# Nanobody design against an Amycolatopsis anti-anti-sigma factor

Our target is an anti-anti-sigma factor from Amycolatopsis.

Target sequence: MGVSFEPERLEIVRLETSSGIVALALTGELDAGTTPKLASALVRALDEVPEVLVLDLSRLSFISVAGARSIRLTHDAAGATRLRIVTGGSRAADVLLHRTGFAAVLDCYPTRAAALSAGSRTSFLSQAKANWNN

Starting nanobody, numbered sequentially along the chain: EVQLQESGGGLVQAGGSLRLSCAASGSIISINQMGWYRQAPGKQREVVAVINSGGKTRYVDSVKGRFTISRDNAKNTVYLQMNSLKPEDTAVYYCNVVVYGFGITQEWGKGTLVTVSS

Predicted structure:
Amino acid sequence: MGVSFEPERLEIVRLETSSGIVALALTGELDAGTTPKLASALVRALDEVPEVLVLDLSRLSFISVAGARSIRLTHDAAGATRLRIVTGGSRAADVLLHRTGFAAVLDCYPTRAAALSAGSRTSFLSQAKANWNN
Amino acid sequence: EVQLQESGGGLVQAGGSLRLSCAASGSIISINQMGWYRQAPGKQREVVAVINSGGKTRYVDSVKGRFTISRDNAKNTVYLQMNSLKPEDTAVYYCNVVVYGFGITQEWGKGTLVTVSS
């Protein structure tokens, strides 16, 4: 059965944004079983080569190391796209990204509004450092 | 495993031109994005240009209008035509590809030196 009437363990919603920005809001659980859904959405988003890609994790109730690694790999592979991560509102995302050390590499924001309004220059140094120190 | 080999670097006078090439070899399933990055002495590596499988491109502002990225999907090769070169373009230039498979991965070339003298 390819269709389920039960709630999705991970929902990914593309938000309406201005030109050059792609924003994806995640709700639910990001683990090894749901990471493929996120990976597919990220591939489609990065292939548009946006100036900015926002991943809003504020409604994640759970994130595994596998989920965090997928986000880190997206950061490393973003190319000309500035990846911005919203972590405020999700204790699970905030704690895990700090425990893995990925918060020091990823360009993290407390709110969606902050991530959407940030200037283009703020993320440049974070991206350069990510290329040097995994 | 994908391996990348850059070529075409060298020494050139300001105002001159160079064309970089990067061929991908090895076990290649699909390449979604190819790109060029550069690292000048004492600076962090920065993106120069990227191109997706459909040919959409993006450039860093400092090279827009002077550099052109292109790709040959049949040869899994990406090119960077660099015109009107300036001394600030001096850097090691690295080829990069994003490979889709089990997850998203990327591969880097070993780099080719471009020196622009005034």

All the structures and binding effects we discuss come from computation rather than measurement.

## Asn52Ser

We begin in the nanobody's CDR2 with Asn52Ser, which is predicted to be beneficial. The asparagine rests against target Asp47 and hydrogen bonds to its backbone. Serine keeps the packing and gives up the bond, but its neighbor, binder Ser53, now bonds to Asp47 through both backbone and side chain. The smaller residue probably lets the loop settle around the aspartate. This variant becomes the running best.

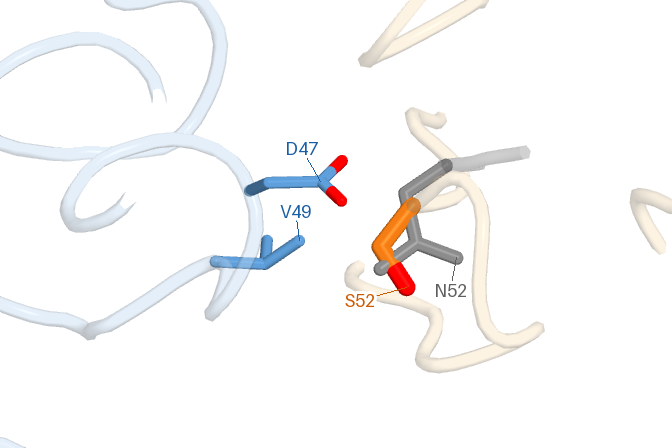
Asn52Ser near target Asp47 and Val49, with the old side chain in gray, the new one in orange and target residues in blue. Each close-up shows one of several predicted models, with close polar atoms joined by dashes; only those that persist from model to model count as bonds in the text.

## Arg58Phe

Also in CDR2, Arg58Phe is predicted to be neutral. Arginine forms a salt bridge with target Glu51, bonds to the backbone of Val49, and packs against both residues and Ala80. Phenylalanine keeps only the Ala80 contact. Perhaps those polar interactions do little more than repay the cost of shedding water. We keep arginine.

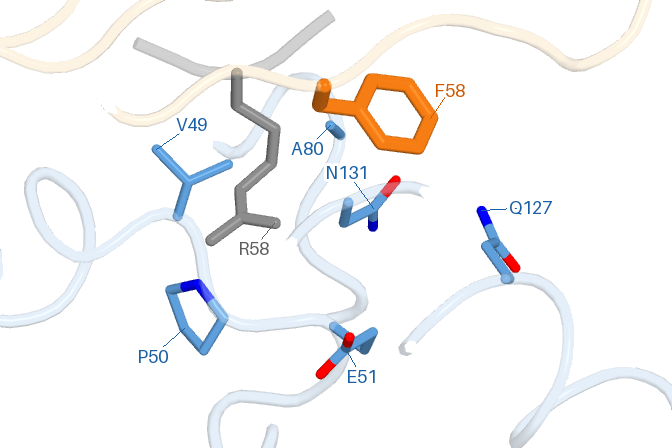
Arg58Phe with target Val49, Pro50, Glu51 and Ala80.

## Ser52Asn and Ser53His

Together, Ser52Asn and Ser53His are predicted to be deleterious. The restored asparagine regains its bond to the backbone of target Asp47 and touches Val49. Histidine, however, makes no lasting contact, so both bonds from position 53 disappear. That loss is a plausible cause, though we have also undone an earlier gain. Both serines stay.

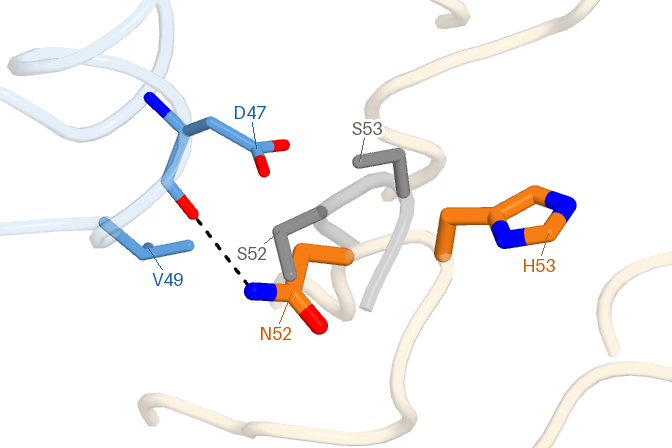
Ser52Asn and Ser53His beside target Asp47 and Val49.

## Val98Thr

In CDR3, the prediction for Val98Thr is deleterious. Either side chain only grazes target Ala77, but binder Ile104 loses its contact with Leu42. Replacing a methyl group with a hydroxyl may disturb the support for this hydrophobic loop. Valine remains.

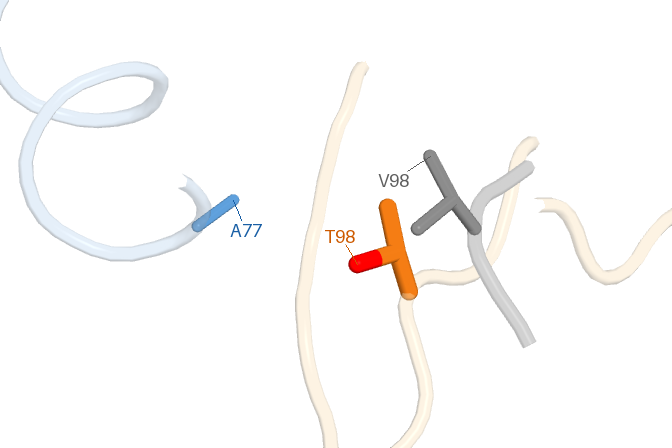
Val98Thr next to target Ala77.

## Ile104Val

Further along CDR3, Ile104Val is predicted to be beneficial. Isoleucine packs against the target's helical residues Leu42, Val43 and Thr74. Valine, one carbon smaller, keeps those contacts and adds Ala39, which suggests that it sits more comfortably on this largely nonpolar surface. It joins the running best.

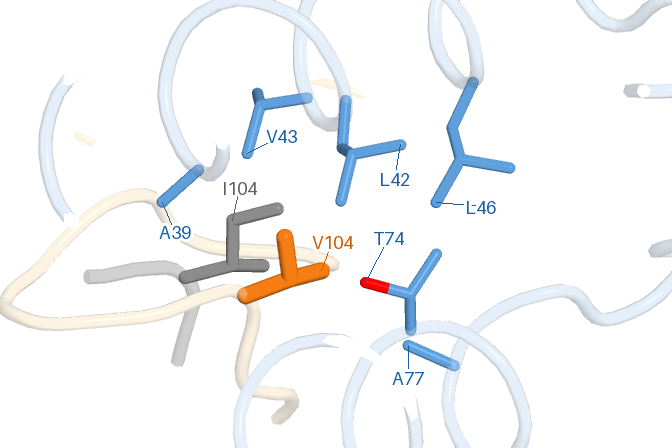
Ile104Val among target Ala39, Leu42, Val43 and Thr74.

## Ser53Thr and Phe102Gly

Next we pair Ser53Thr in CDR2 with Phe102Gly in CDR3, and the predicted effect is beneficial. Threonine preserves serine's hydrogen bonds to target Asp47 and adds packing against it. Phe102 only brushes Thr35, Pro36 and Ala39, so little contact is sacrificed with glycine, which still skims Ala39. Elsewhere, binder Val47 picks up target Ala80, while binder Asn32 leaves Asp47. We cannot divide the credit between the mutations, and both go forward.

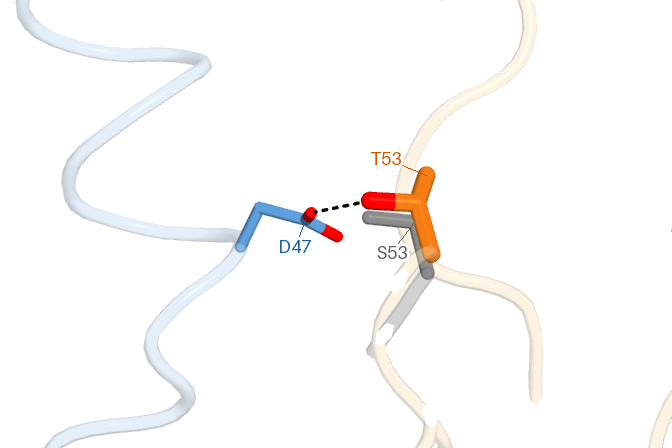
Ser53Thr beside target Asp47.

## Thr53Arg

Thr53Arg is predicted to be deleterious. You might expect arginine to pair with target Asp47, but no salt bridge appears. Only the bond from the binder's backbone survives, while threonine's side-chain bond and packing are gone. Binder Lys56 also loses its bond to the backbone of Glu48. A short hydroxyl-bearing residue seems to suit this spot better than a long, charged one, and we keep threonine.

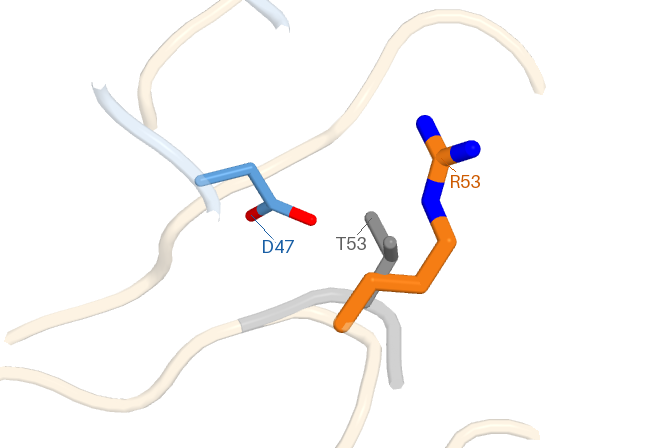
Thr53Arg and target Asp47.

## Thr53Val and Gly54Ile

For Thr53Val with Gly54Ile, we get a deleterious prediction. Valine has threonine's shape and retains the packing and backbone bond to target Asp47, but it has no hydroxyl to offer. Ile54, like the glycine before it, hardly reaches Asp47, and the backbone of binder Gln33 loses its bond to that residue. The missing hydroxyl is one suspect, and lost glycine flexibility is another. Neither mutation is kept.

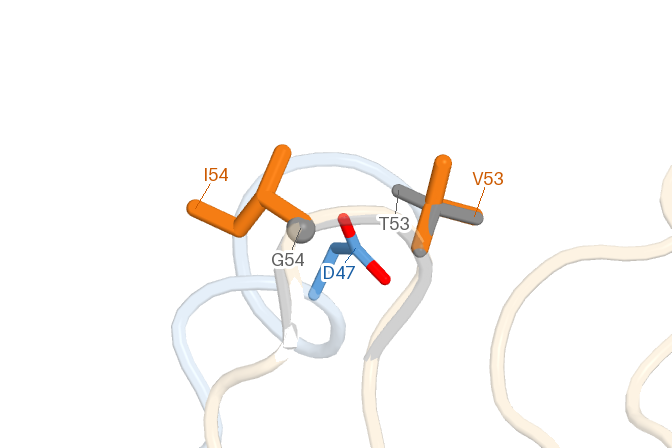
Thr53Val and Gly54Ile near target Asp47, with the old binder laid onto the new pose.

## Thr53Ile

On its own, Thr53Ile is predicted to be deleterious. Isoleucine packs on target Asp47 and keeps the backbone bond, but the side-chain bond is lost. So are the bonds from binder Gln33 to Asp47 and from Lys56 to Glu48. With no second mutation involved, this strengthens the inference that the hydroxyl helps organize the surrounding network. Threonine stays.

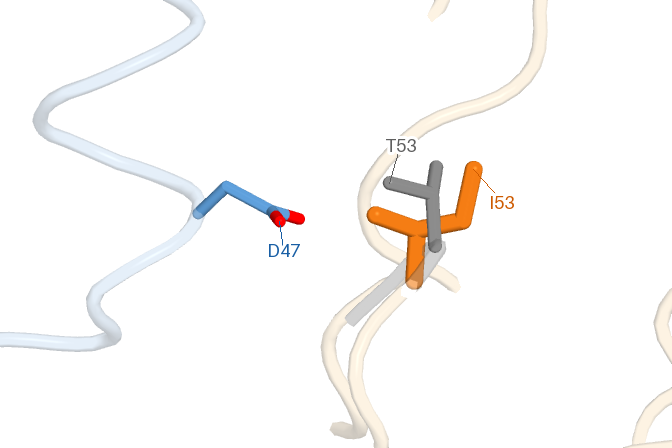
Thr53Ile against target Asp47.

## Gly101Tyr and Gly103Phe

Back in CDR3, the combination of Gly101Tyr and Gly103Phe is predicted to be beneficial. Position 101 has no persistent target contact before or after. Position 103 goes from grazing Ala39 to packing on the helical residue Leu73, and binder Val104 picks up Leu42 in this model. The added packing may help, as may stiffening the loop by replacing two glycines. We cannot separate the mutations, and both enter the running best.

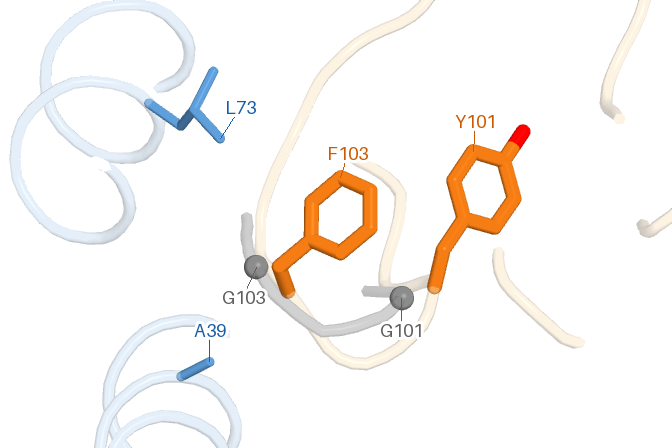
Gly101Tyr and Gly103Phe with target Ala39 and Leu73.

## Arg58Tyr and Phe103Leu

The predicted effect of Arg58Tyr with Phe103Leu is neutral. Tyrosine trades arginine's Glu51 salt bridge and Val49 packing for contact with target Ala80, while binder Lys56 takes up Val49. Leucine packs on Ser70 instead of Leu73. Both positions appear tolerant, although opposing effects could be canceling. The running best is unchanged.

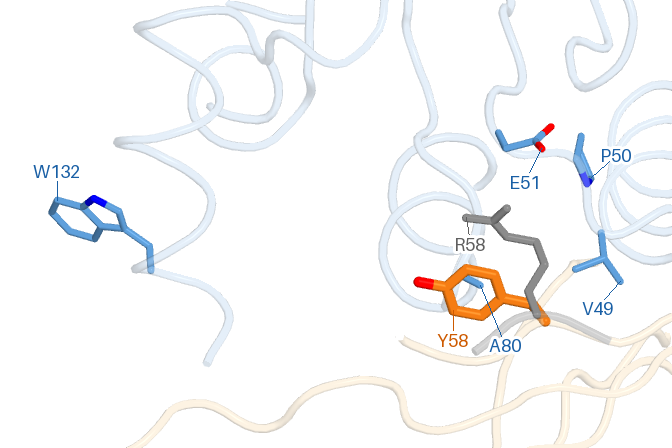
Arg58Tyr with target Val49, Pro50, Glu51 and Ala80.

## Gln33Phe

Moving to CDR1, Gln33Phe is predicted to be deleterious. Glutamine hydrogen bonds to the backbone of target Leu46, whereas phenylalanine can only pack against that residue. The bond from the binder's backbone to Asp47 persists. Binder Val98 gains contact with Ala77, but Val104 loses Leu42. Leaving a target backbone group without its partner probably costs more than the ring returns, so glutamine stays.

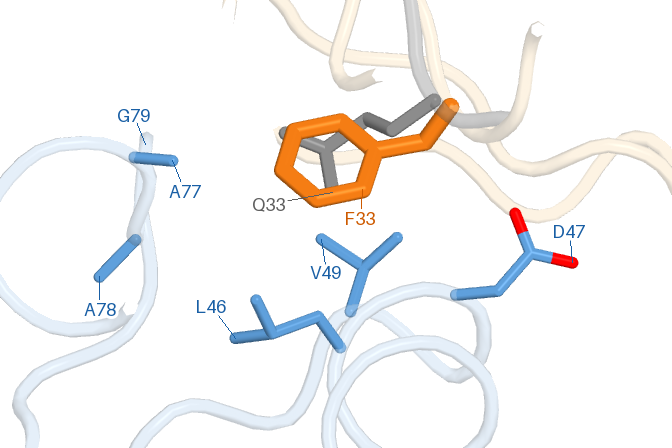
Gln33Phe near target Leu46, Asp47 and Ala77.

## Asn32Tyr and Phe103Gln

Combining Asn32Tyr in CDR1 with Phe103Gln gives a neutral prediction. Tyrosine keeps asparagine's contact with target Val43 and extends to Asp47. Glutamine still packs on Leu73, and it also touches Ser70 and hydrogen bonds to it. These extra contacts bring no evident gain, and we adopt neither mutation.

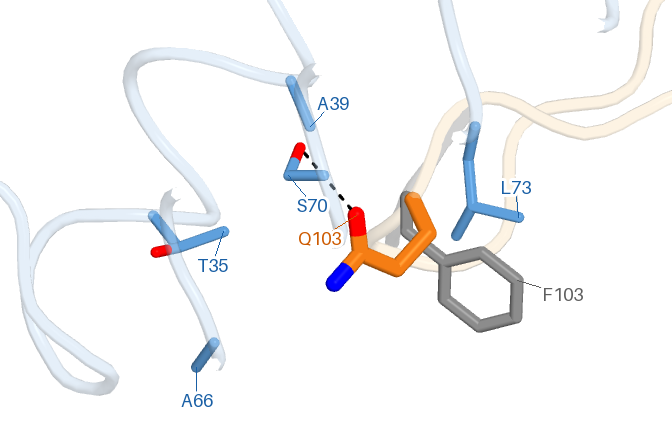
Phe103Gln with target Ala39, Ser70 and Leu73.

## Phe103Asn

Taken alone, Phe103Asn is predicted to be neutral. Like glutamine, asparagine bonds to target Ser70 and packs on Ser70 and Leu73. Binder Val104 loses Leu42, while binder Asn32, Val47 and Val50 gain contacts with target Asp47, Gly79 and Val49, respectively. An aromatic ring therefore seems dispensable at 103, but with no gain from the swap, we retain phenylalanine.

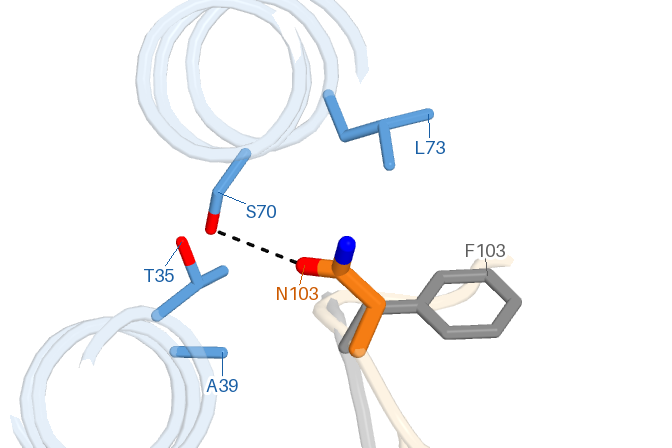
Phe103Asn beside target Ser70 and Leu73.

## Tyr100Phe and Val104Leu

Within CDR3, Tyr100Phe and Val104Leu are jointly predicted to be neutral. Phenylalanine covers the same target residues as tyrosine, namely Ala39, Ser40 and Val43, which suggests that the ring matters more than its hydroxyl. Leucine holds Leu42 and Val43 but lacks valine's contact with Ala39, and binder Val50 gains target Val49. We stay with the running best.

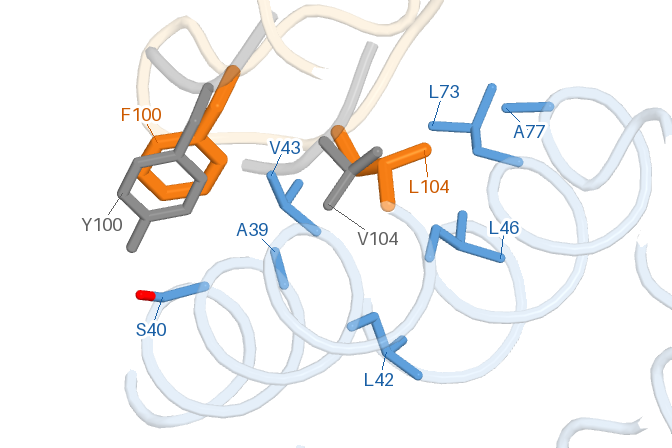
Tyr100Phe and Val104Leu with target Ala39, Ser40, Leu42 and Val43.

## Tyr100Trp and Phe103Trp

Introducing Tyr100Trp and Phe103Trp is predicted to be deleterious. Trp100 keeps tyrosine's contacts with target Ala39, Ser40 and Val43. Trp103 only skims Ala39 and Leu73, losing phenylalanine's packing on the latter. That loss alone is an incomplete explanation, since Leu103 also left Leu73 in a neutral variant. Two bulky rings may crowd the loop, but we cannot say which is responsible. Neither is carried forward.

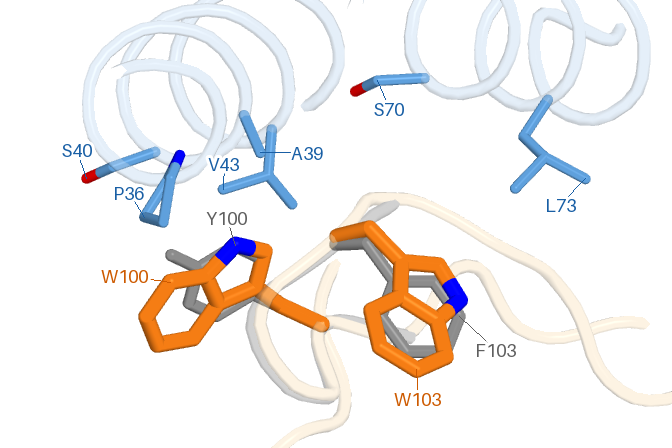
Tyr100Trp and Phe103Trp with target Ala39, Ser40, Val43 and Leu73.

## The resulting design

The best design overall carries Asn52Ser, Ser53Thr, Gly101Tyr, Phe102Gly, Gly103Phe and Ile104Val. It is predicted to bind far better than the starting nanobody, and its interface is modeled with confidence.

Final sequence: EVQLQESGGGLVQAGGSLRLSCAASGSIISINQMGWYRQAPGKQREVVAVISTGGKTRYVDSVKGRFTISRDNAKNTVYLQMNSLKPEDTAVYYCNVVVYYGFVTQEWGKGTLVTVSS

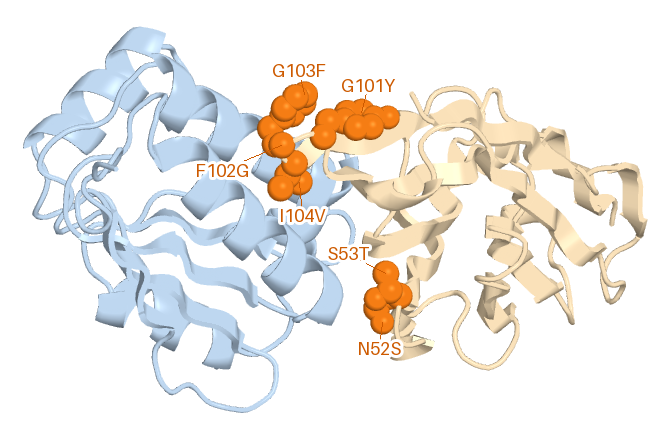
The whole final complex, with the target in pale blue, the binder in pale orange and side chains that differ from the start as orange spheres.

## What this target wants from a binder

The predictions favor a close polar fit around target Asp47. That means a small residue at binder position 52 and a short hydroxyl-bearing one at 53, here serine and threonine. Gln33 bonds to the neighboring Leu46 backbone, and Lys56 to that of Glu48.

On the helical surface formed by target Ala39, Leu42 and Val43, they favor moderately sized hydrophobic groups: tyrosine or phenylalanine at binder position 100 and a compact aliphatic residue such as valine at 104, with valine retained at 98. Binder Gln106, Tyr37 and Val50 extend the modeled interface across target Asp76 to Ala80, though we have not varied them.

There is more freedom at binder position 58, where the salt bridge appears optional, and at 103, where phenylalanine or a polar amide can meet target Leu73. The predictions argue against giving up the hydroxyl at 53, placing phenylalanine at 33 or threonine at 98, and putting tryptophan at both 100 and 103.